Mutations in a nanobody designed against a Kurthia polysaccharide biosynthesis protein

The starting design was a 124-residue nanobody set against a polysaccharide biosynthesis protein from Kurthia. All structures and binding effects here were computed, and none is an experimental finding.

Target sequence: MPVKLVNTIRTKKGFGEAVAQRFATPKSVASAQGFIRMEVLINEKNHDYDEVKICTNWDTKSDFNAWFTSEEAVNTHKRVAKEEDSPMLGNDVSIYEVKYEHYPAVPAK

Starting nanobody: QVQLVESGGGLVQAGGSLRLSCAASRRTSSINMMAWFRQAPGKEREFVAKIDLDDGSATYGDSVKGRFTISRDKGKNTVYLQMDSLKPEDTAVYYCAAWDLKLYWGLTPRPLYWGQGTQVTVSS

Folding the sequences together gives this model.
Amino acid sequence: MPVKLVNTIRTKKGFGEAVAQRFATPKSVASAQGFIRMEVLINEKNHDYDEVKICTNWDTKSDFNAWFTSEEAVNTHKRVAKEEDSPMLGNDVSIYEVKYEHYPAVPAK
Amino acid sequence: QVQLVESGGGLVQAGGSLRLSCAASRRTSSINMMAWFRQAPGKEREFVAKIDLDDGSATYGDSVKGRFTISRDKGKNTVYLQMDSLKPEDTAVYYCAAWDLKLYWGLTPRPLYWGQGTQVTVSS
Repeated sequence: MPVKLVNTIRTKKGFGEAVAQRFATPKSVASAQGFIRMEVLINEKNHDYDEVKICTNWDTKSDFNAWFTSEEAVNTHKRVAKEEDSPMLGNDVSIYEVKYEHYPAVPAK
Repeated sequence: QVQLVESGGGLVQAGGSLRLSCAASRRTSSINMMAWFRQAPGKEREFVAKIDLDDGSATYGDSVKGRFTISRDKGKNTVYLQMDSLKPEDTAVYYCAAWDLKLYWGLTPRPLYWGQGTQVTVSS
């Protein structure tokens, strides 16, 4: 069953673009088994904060779990926390089963 | 900050069994995976088993397949390691570990919480 992960990040107002830019260059996730695509979304409509969504699609939840729990993660728990704190107000992560996908119809001609 | 507490270690005769437990000190729904690792003196830390807390799917290291079983309490951040047919080579400090989905950033795998470890000694 394909899955979509959505990390919804709230940033201090004016920092949404800077936070989104951290995700502009692909890293190890782009080479992970079962990785389909990543989208970085921004919404600056709220007056009090900016919103950034990091969305990834995977062939299976097991593929995501394998990448997420890789040996690199085992050794890095203390080193990452500092980069995640500046200008973030908070985040929430959800995992969705992708039940249906629809694409543009293929022309008959 | 999450703190993991292991219990159930001890001394056991070869061929015997032990059951380890690990519980998170704070309740949070964002911990999605938990695991056991072990480290014998002078050796690198070895993966033992991991489990998805939501659906219970488990993965095992080659050296323990068929002898060890990881399980969890559904709806809680608690895991168990049932260790059967123990061998002297299983002697190690066993560590509980957890991944927190809230620290997922989309580009790199992140981060692990570790327990302090519990000693398992298997005598011949």

Numbering runs sequentially along each chain, without an antibody scheme, and mutations always belong to the binder. CDR1 and CDR2 faced the target helix bearing K61, N65, F68 and T69. CDR3 spread across that helix, the strand residues V93 and I95, and the target surface around F23 and P26.

With N32Y and P111Q, binding was expected to increase relative to the starting design. In CDR1, N32 had touched only target F68, whereas the tyrosine also lay against K61, F64, N65 and I95 and hydrogen-bonded to N65. In CDR3, Q111 reached target V80. The binder resettled, pairing its D55 with target K61. A ring with a hydroxyl plausibly suited this partly polar patch, though neither mutation was isolated. This became the parent sequence.

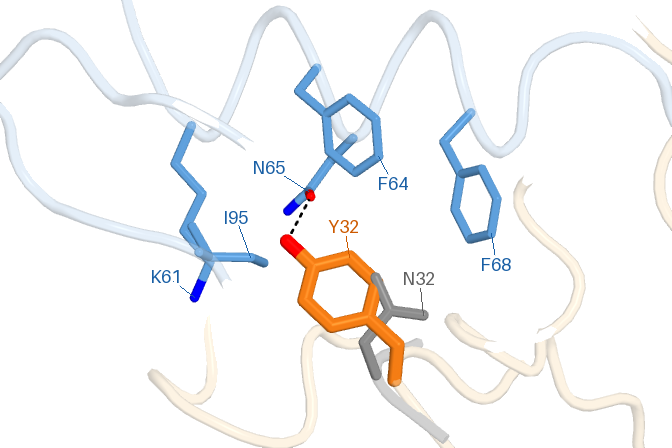
N32Y beside target K61, F64, N65, F68 and I95, with the old side chain gray, the new one orange and target residues blue. Each close-up shows one of several predicted models, with close polar atoms joined by dashes; the text goes by what most predictions agree on, which may be fewer bonds.

After Y32R and R110L, predicted affinity was sharply reduced. No reliable binding arrangement emerged. Both original residues had rested on target F68, and an arginine at 32 may also have been repelled by target K61.

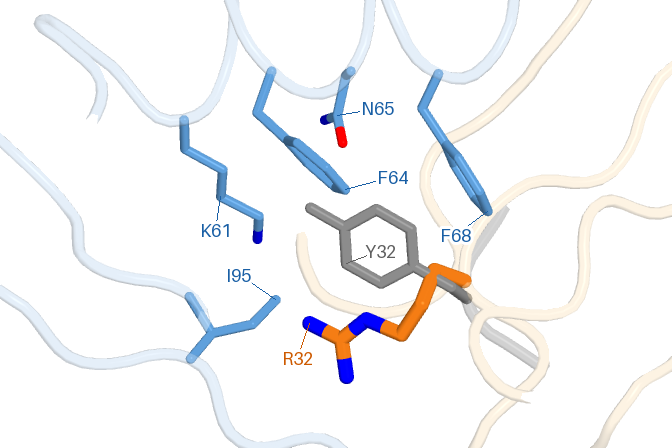
Y32R with target K61, F64, N65, F68 and I95.

Following D52E and L101V, modelled affinity fell far below that of the parent sequence. The complex could not be placed with confidence. D52 in CDR2 had salt-bridged target K61, while L101 in CDR3 had covered target F64, F68, V93 and I95, a hydrophobic patch that valine may be too short to fill.

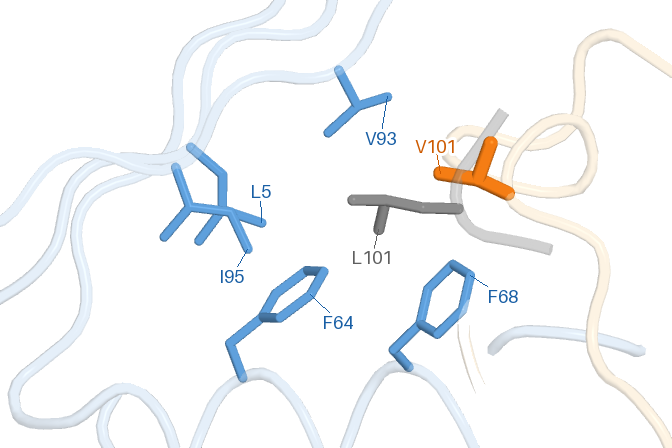
L101V with target L5, F64, F68, V93 and I95.

The predicted outcome of Y32V and Y104D was a large loss of binding. Again the placement was uncertain. Two aromatic rings were removed, and aspartate would presumably be costly to bury where Y104 had met target W67 and F68.

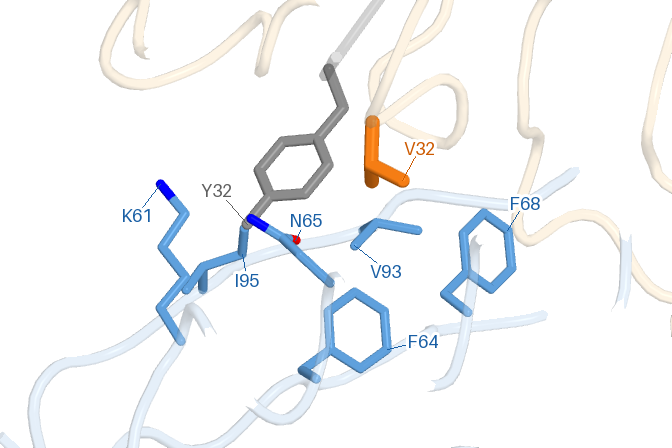
Y32V with target K61, F64, N65, F68, V93 and I95.

For D55K with L107N, the computed verdict was detrimental. Reversing the charge at 55 removed its salt bridge to target K61, and neighbouring binder D54 lost its own. N107 exchanged leucine's contacts with target F23 and P26 for hydrogen bonds to T25 and S28. Weaker pairing with K61 was a plausible cause.

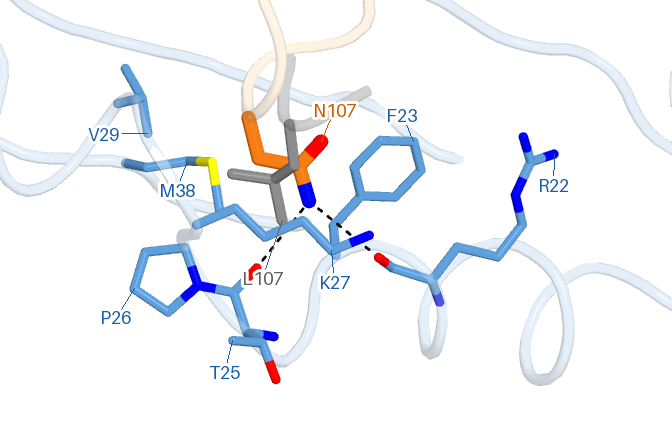
L107N with target R22, F23, T25, P26, K27, V29 and M38.

When Y32I and W105L were introduced, predicted binding weakened. Of the tyrosine's target partners, isoleucine kept only F68, giving up the hydrogen bond to N65. L105 touched target F23 instead of M88. Both side chains had shrunk and probably covered their patches less well.

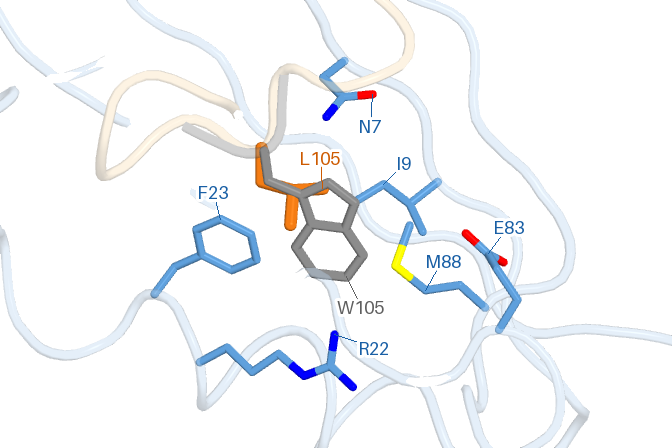
W105L with target N7, I9, R22, F23, E83 and M88.

The D52N and L101I mutant was expected to bind less well than the parent sequence. Uncharged N52 only grazed target K61 and N65, losing both the salt bridge and the hydrogen bond. I101 retained target F64, F68 and V93 but missed I95. Either loss could have mattered.

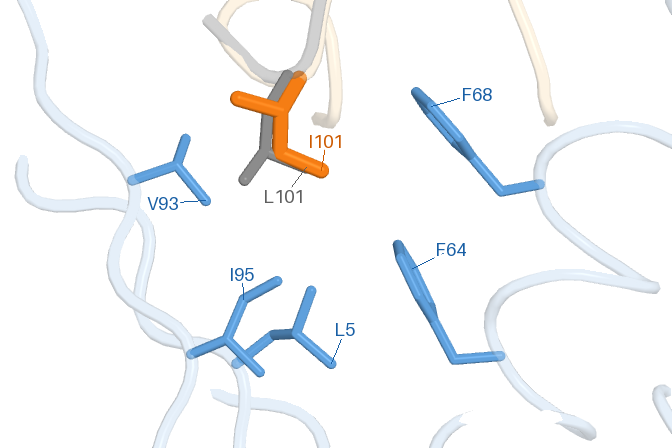
L101I with target L5, F64, F68, V93 and I95.

After K102G and L107G, predicted affinity was about unchanged. G102 kept the backbone hydrogen bond to target N91, which needs no side chain. G107 gave up target F23, P26, K27 and M38 as the binder moved, so those contacts were apparently dispensable or offset. The parent sequence was retained.

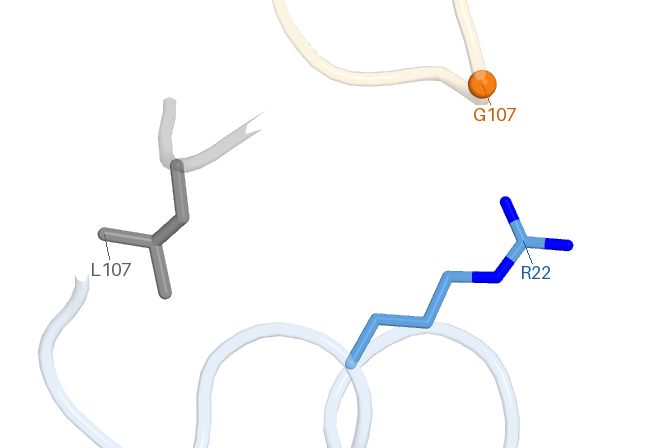
L107G near target R22, with the old binder laid onto the new pose.

Following D52E and Y104F, modelled affinity was maintained. Glutamate preserved the bonds to target K61 and N65. F104 kept the backbone hydrogen bond to target N7, stayed against W67 and F68, and added F64, suggesting that the hydroxyl was unnecessary. Tolerance of D52E here pointed to L101V in the earlier loss. Neither mutation was carried forward.

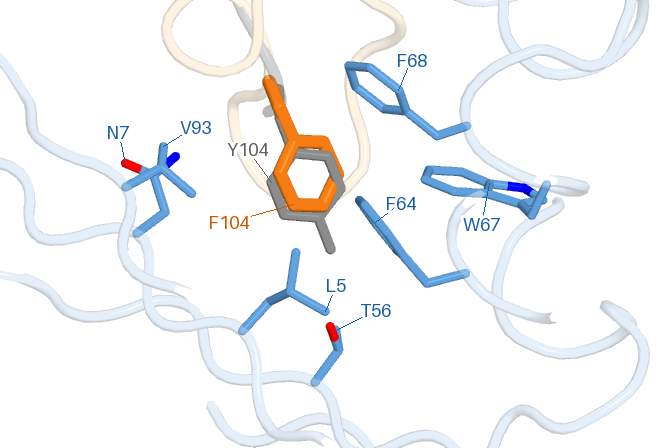
Y104F with target L5, N7, T56, F64, W67, F68 and V93.

The predicted outcome of D52N and W99F was a severe loss of binding. No dependable complex was obtained. W99 in CDR3 had lain over target F68 and T69, and shrinking its ring may have compounded the removal of charge at 52.

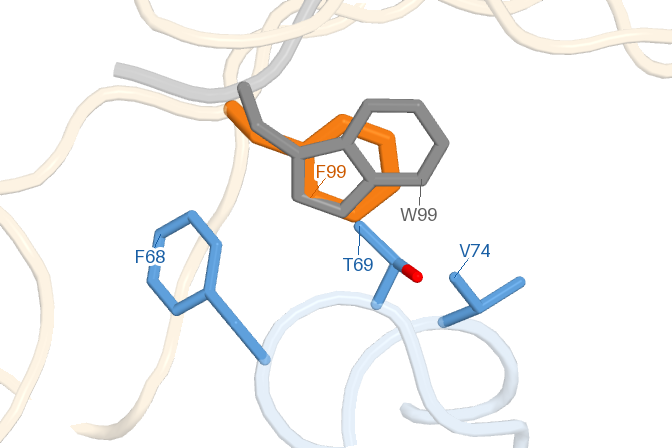
W99F with target F68, T69 and V74.

For Y32K with L107I, the computed verdict was unfavorable. Lysine still hydrogen-bonded to target N65 but lost F64 and brought a positive charge close to K61, a likely penalty. In the shifted complex, I107 gained target V29 while leaving F23 and K27.

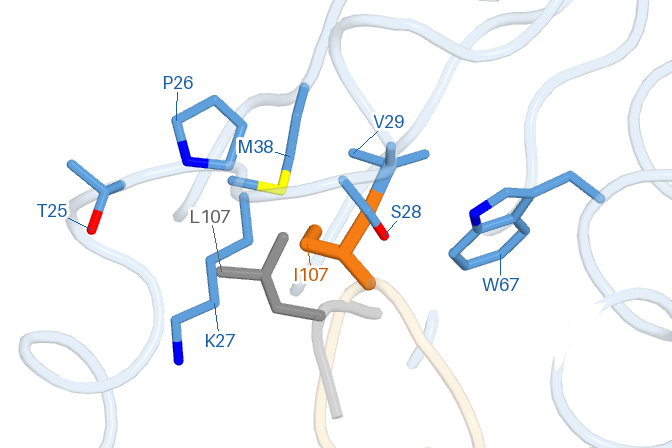
L107I with target T25, P26, K27, S28, V29, M38 and W67.

When S57A and L101F were introduced, predicted binding improved. Position 57 in CDR2 had no lasting target contact before or after. F101 kept target F64, F68, V93 and I95 and, as the binder adjusted, added a backbone hydrogen bond to N91. A larger ring probably suited this aromatic patch, although an indirect effect of S57A remained possible. This mutant became the parent sequence.

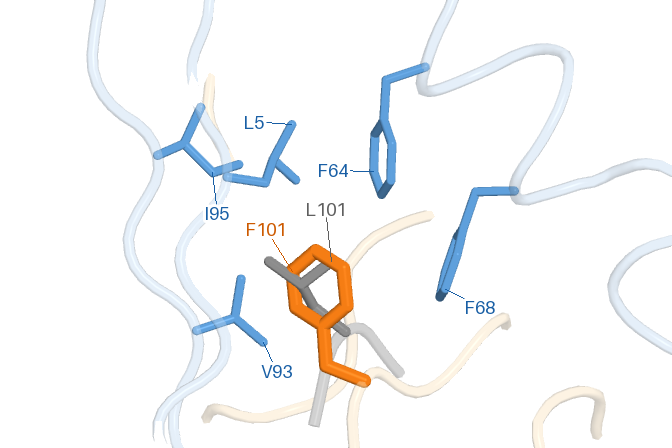
L101F with target L5, F64, F68, V93 and I95.

With F101W and G106Q, binding was expected to decrease. Tryptophan kept the phenylalanine's partners and reached target L5, while Q106 hydrogen-bonded to target E83, which glycine had only brushed. The binder moved, and these added contacts did not explain the decline.

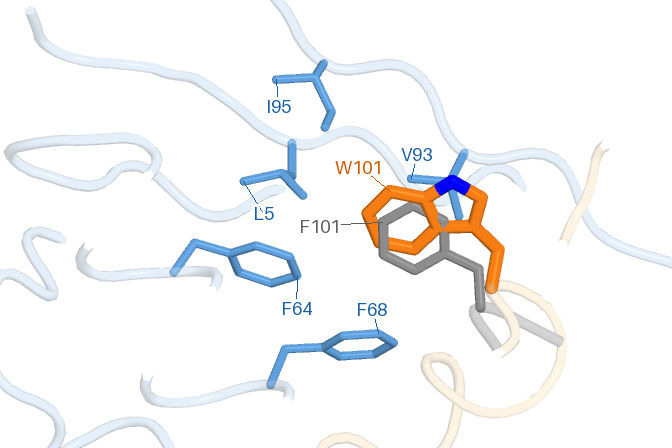
F101W with target L5, F64, F68, V93 and I95.

After F101L and W105P, predicted affinity was reduced. L101 lost the backbone hydrogen bond to target N91, though binder K102 formed one instead. W105 had by now settled against target V19, R22, S86, P87 and M88, with backbone hydrogen bonds to R22 and E83. Proline, small and without a backbone NH, kept none of this.

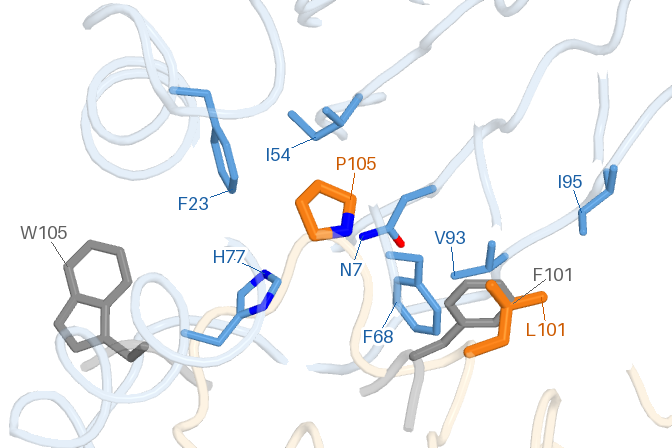
F101L and W105P with target N7, F23, I54, F68, H77, V93 and I95.

Following F101W and T108G, modelled affinity increased. W101 held target F64, F68, V93 and the backbone bond to N91, but left I95. T108 had made no persistent contact, and G108 only skimmed target K27. The binder repositioned, bringing its L107 against target W67. Since F101W had fared worse alongside G106Q, the accompanying mutation seemed decisive, perhaps because glycines let CDR3 bend into place. This became the parent sequence.

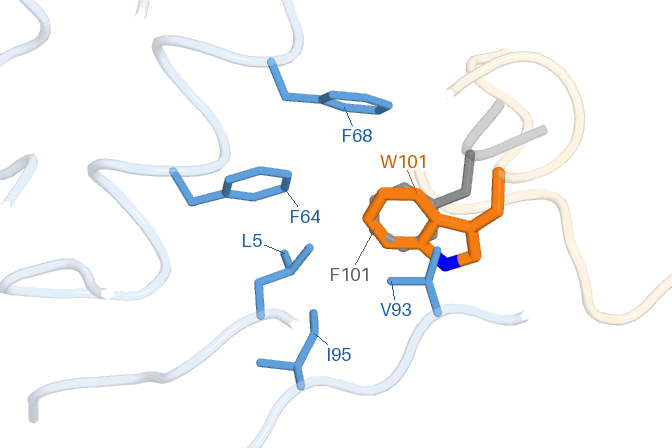
F101W with target L5, F64, F68, V93 and I95.

The predicted outcome of K102Q and W105E was a large loss of binding. Position 102 was marginal to the interface either way. E105 lost tryptophan's hold on target R22 and M88, and the displaced binder lost backbone bonds to target N91 and N7. Glutamate seemed a poor substitute for a broad ring, even with an arginine nearby.

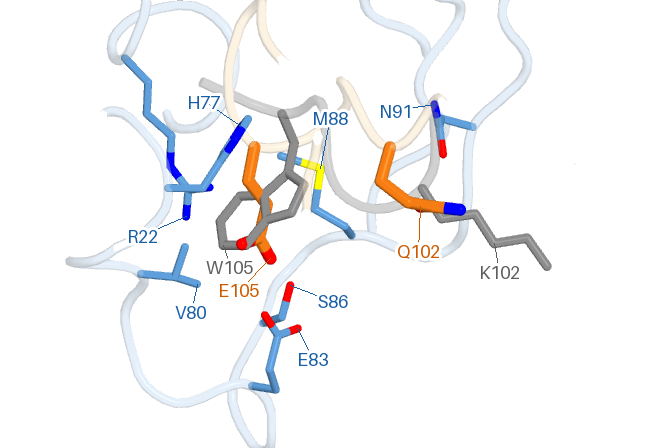
W105E and K102Q with target R22, H77, V80, E83, S86, M88 and N91.

For K102G with G106S, the computed verdict was detrimental. Both positions had only faint target contact before and after, yet backbone hydrogen bonds from binder W105 to target R22 and from binder R110 to target E71 disappeared. K102G had been tolerated in an earlier pair, so the loop may have needed glycine at 106.

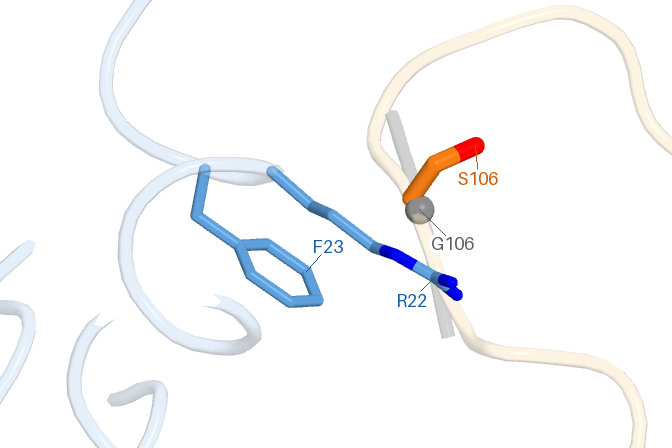
G106S with target R22 and F23.

When K50H and R110N were introduced, predicted binding weakened greatly. H50 in CDR2 kept lysine's hydrogen bond to target T69. R110 had lain along target W67 and F68, salt-bridged E71 and hydrogen-bonded to the backbones of these residues and A73. The shorter, neutral asparagine retained only F68, making it the likelier cause.

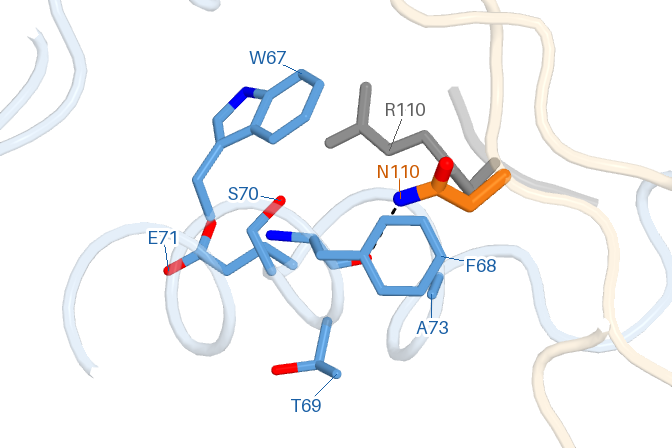
R110N with target W67, F68, T69, S70, E71 and A73.

The best design carried N32Y, S57A, L101W, T108G and P111Q. It was predicted to bind far better than the starting design, with a confidently modelled interface.

Final nanobody: QVQLVESGGGLVQAGGSLRLSCAASRRTSSIYMMAWFRQAPGKEREFVAKIDLDDGAATYGDSVKGRFTISRDKGKNTVYLQMDSLKPEDTAVYYCAAWDWKLYWGLGPRQLYWGQGTQVTVSS

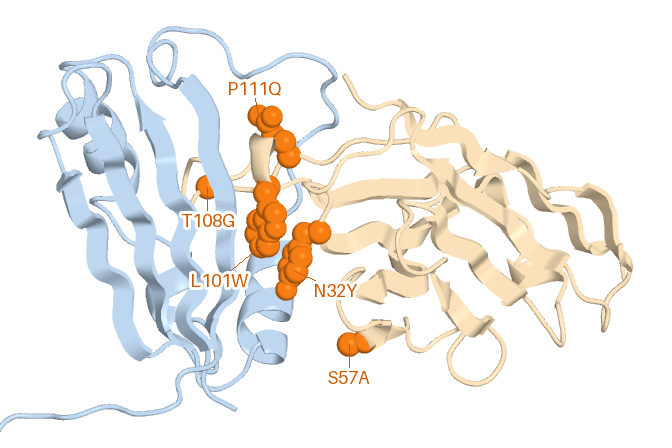
The final complex, with the target pale blue, the binder pale orange and side chains differing from the start as orange spheres.

The predictions favored aromatic coverage of target F64, F68 and their neighbours, with binder tyrosine at 32, tryptophan at 99, phenylalanine or tryptophan at 101, and tyrosine or phenylalanine at 104. They also favored acidic residues at binder 52 and 55 facing target K61, tryptophan at 105 against target R22 and M88, and arginine at 110 reaching target E71. Glycines at binder 106 and 108 appeared to help CDR3 fit, while the side chains at 102 and 107 seemed less critical. Because mutations came in pairs, these preferences remained inferences. The changes to avoid, by prediction, were positive charge near target K61, loss of the acid at binder 52, smaller or charged replacements for the aromatic residues, and a side chain at binder 106.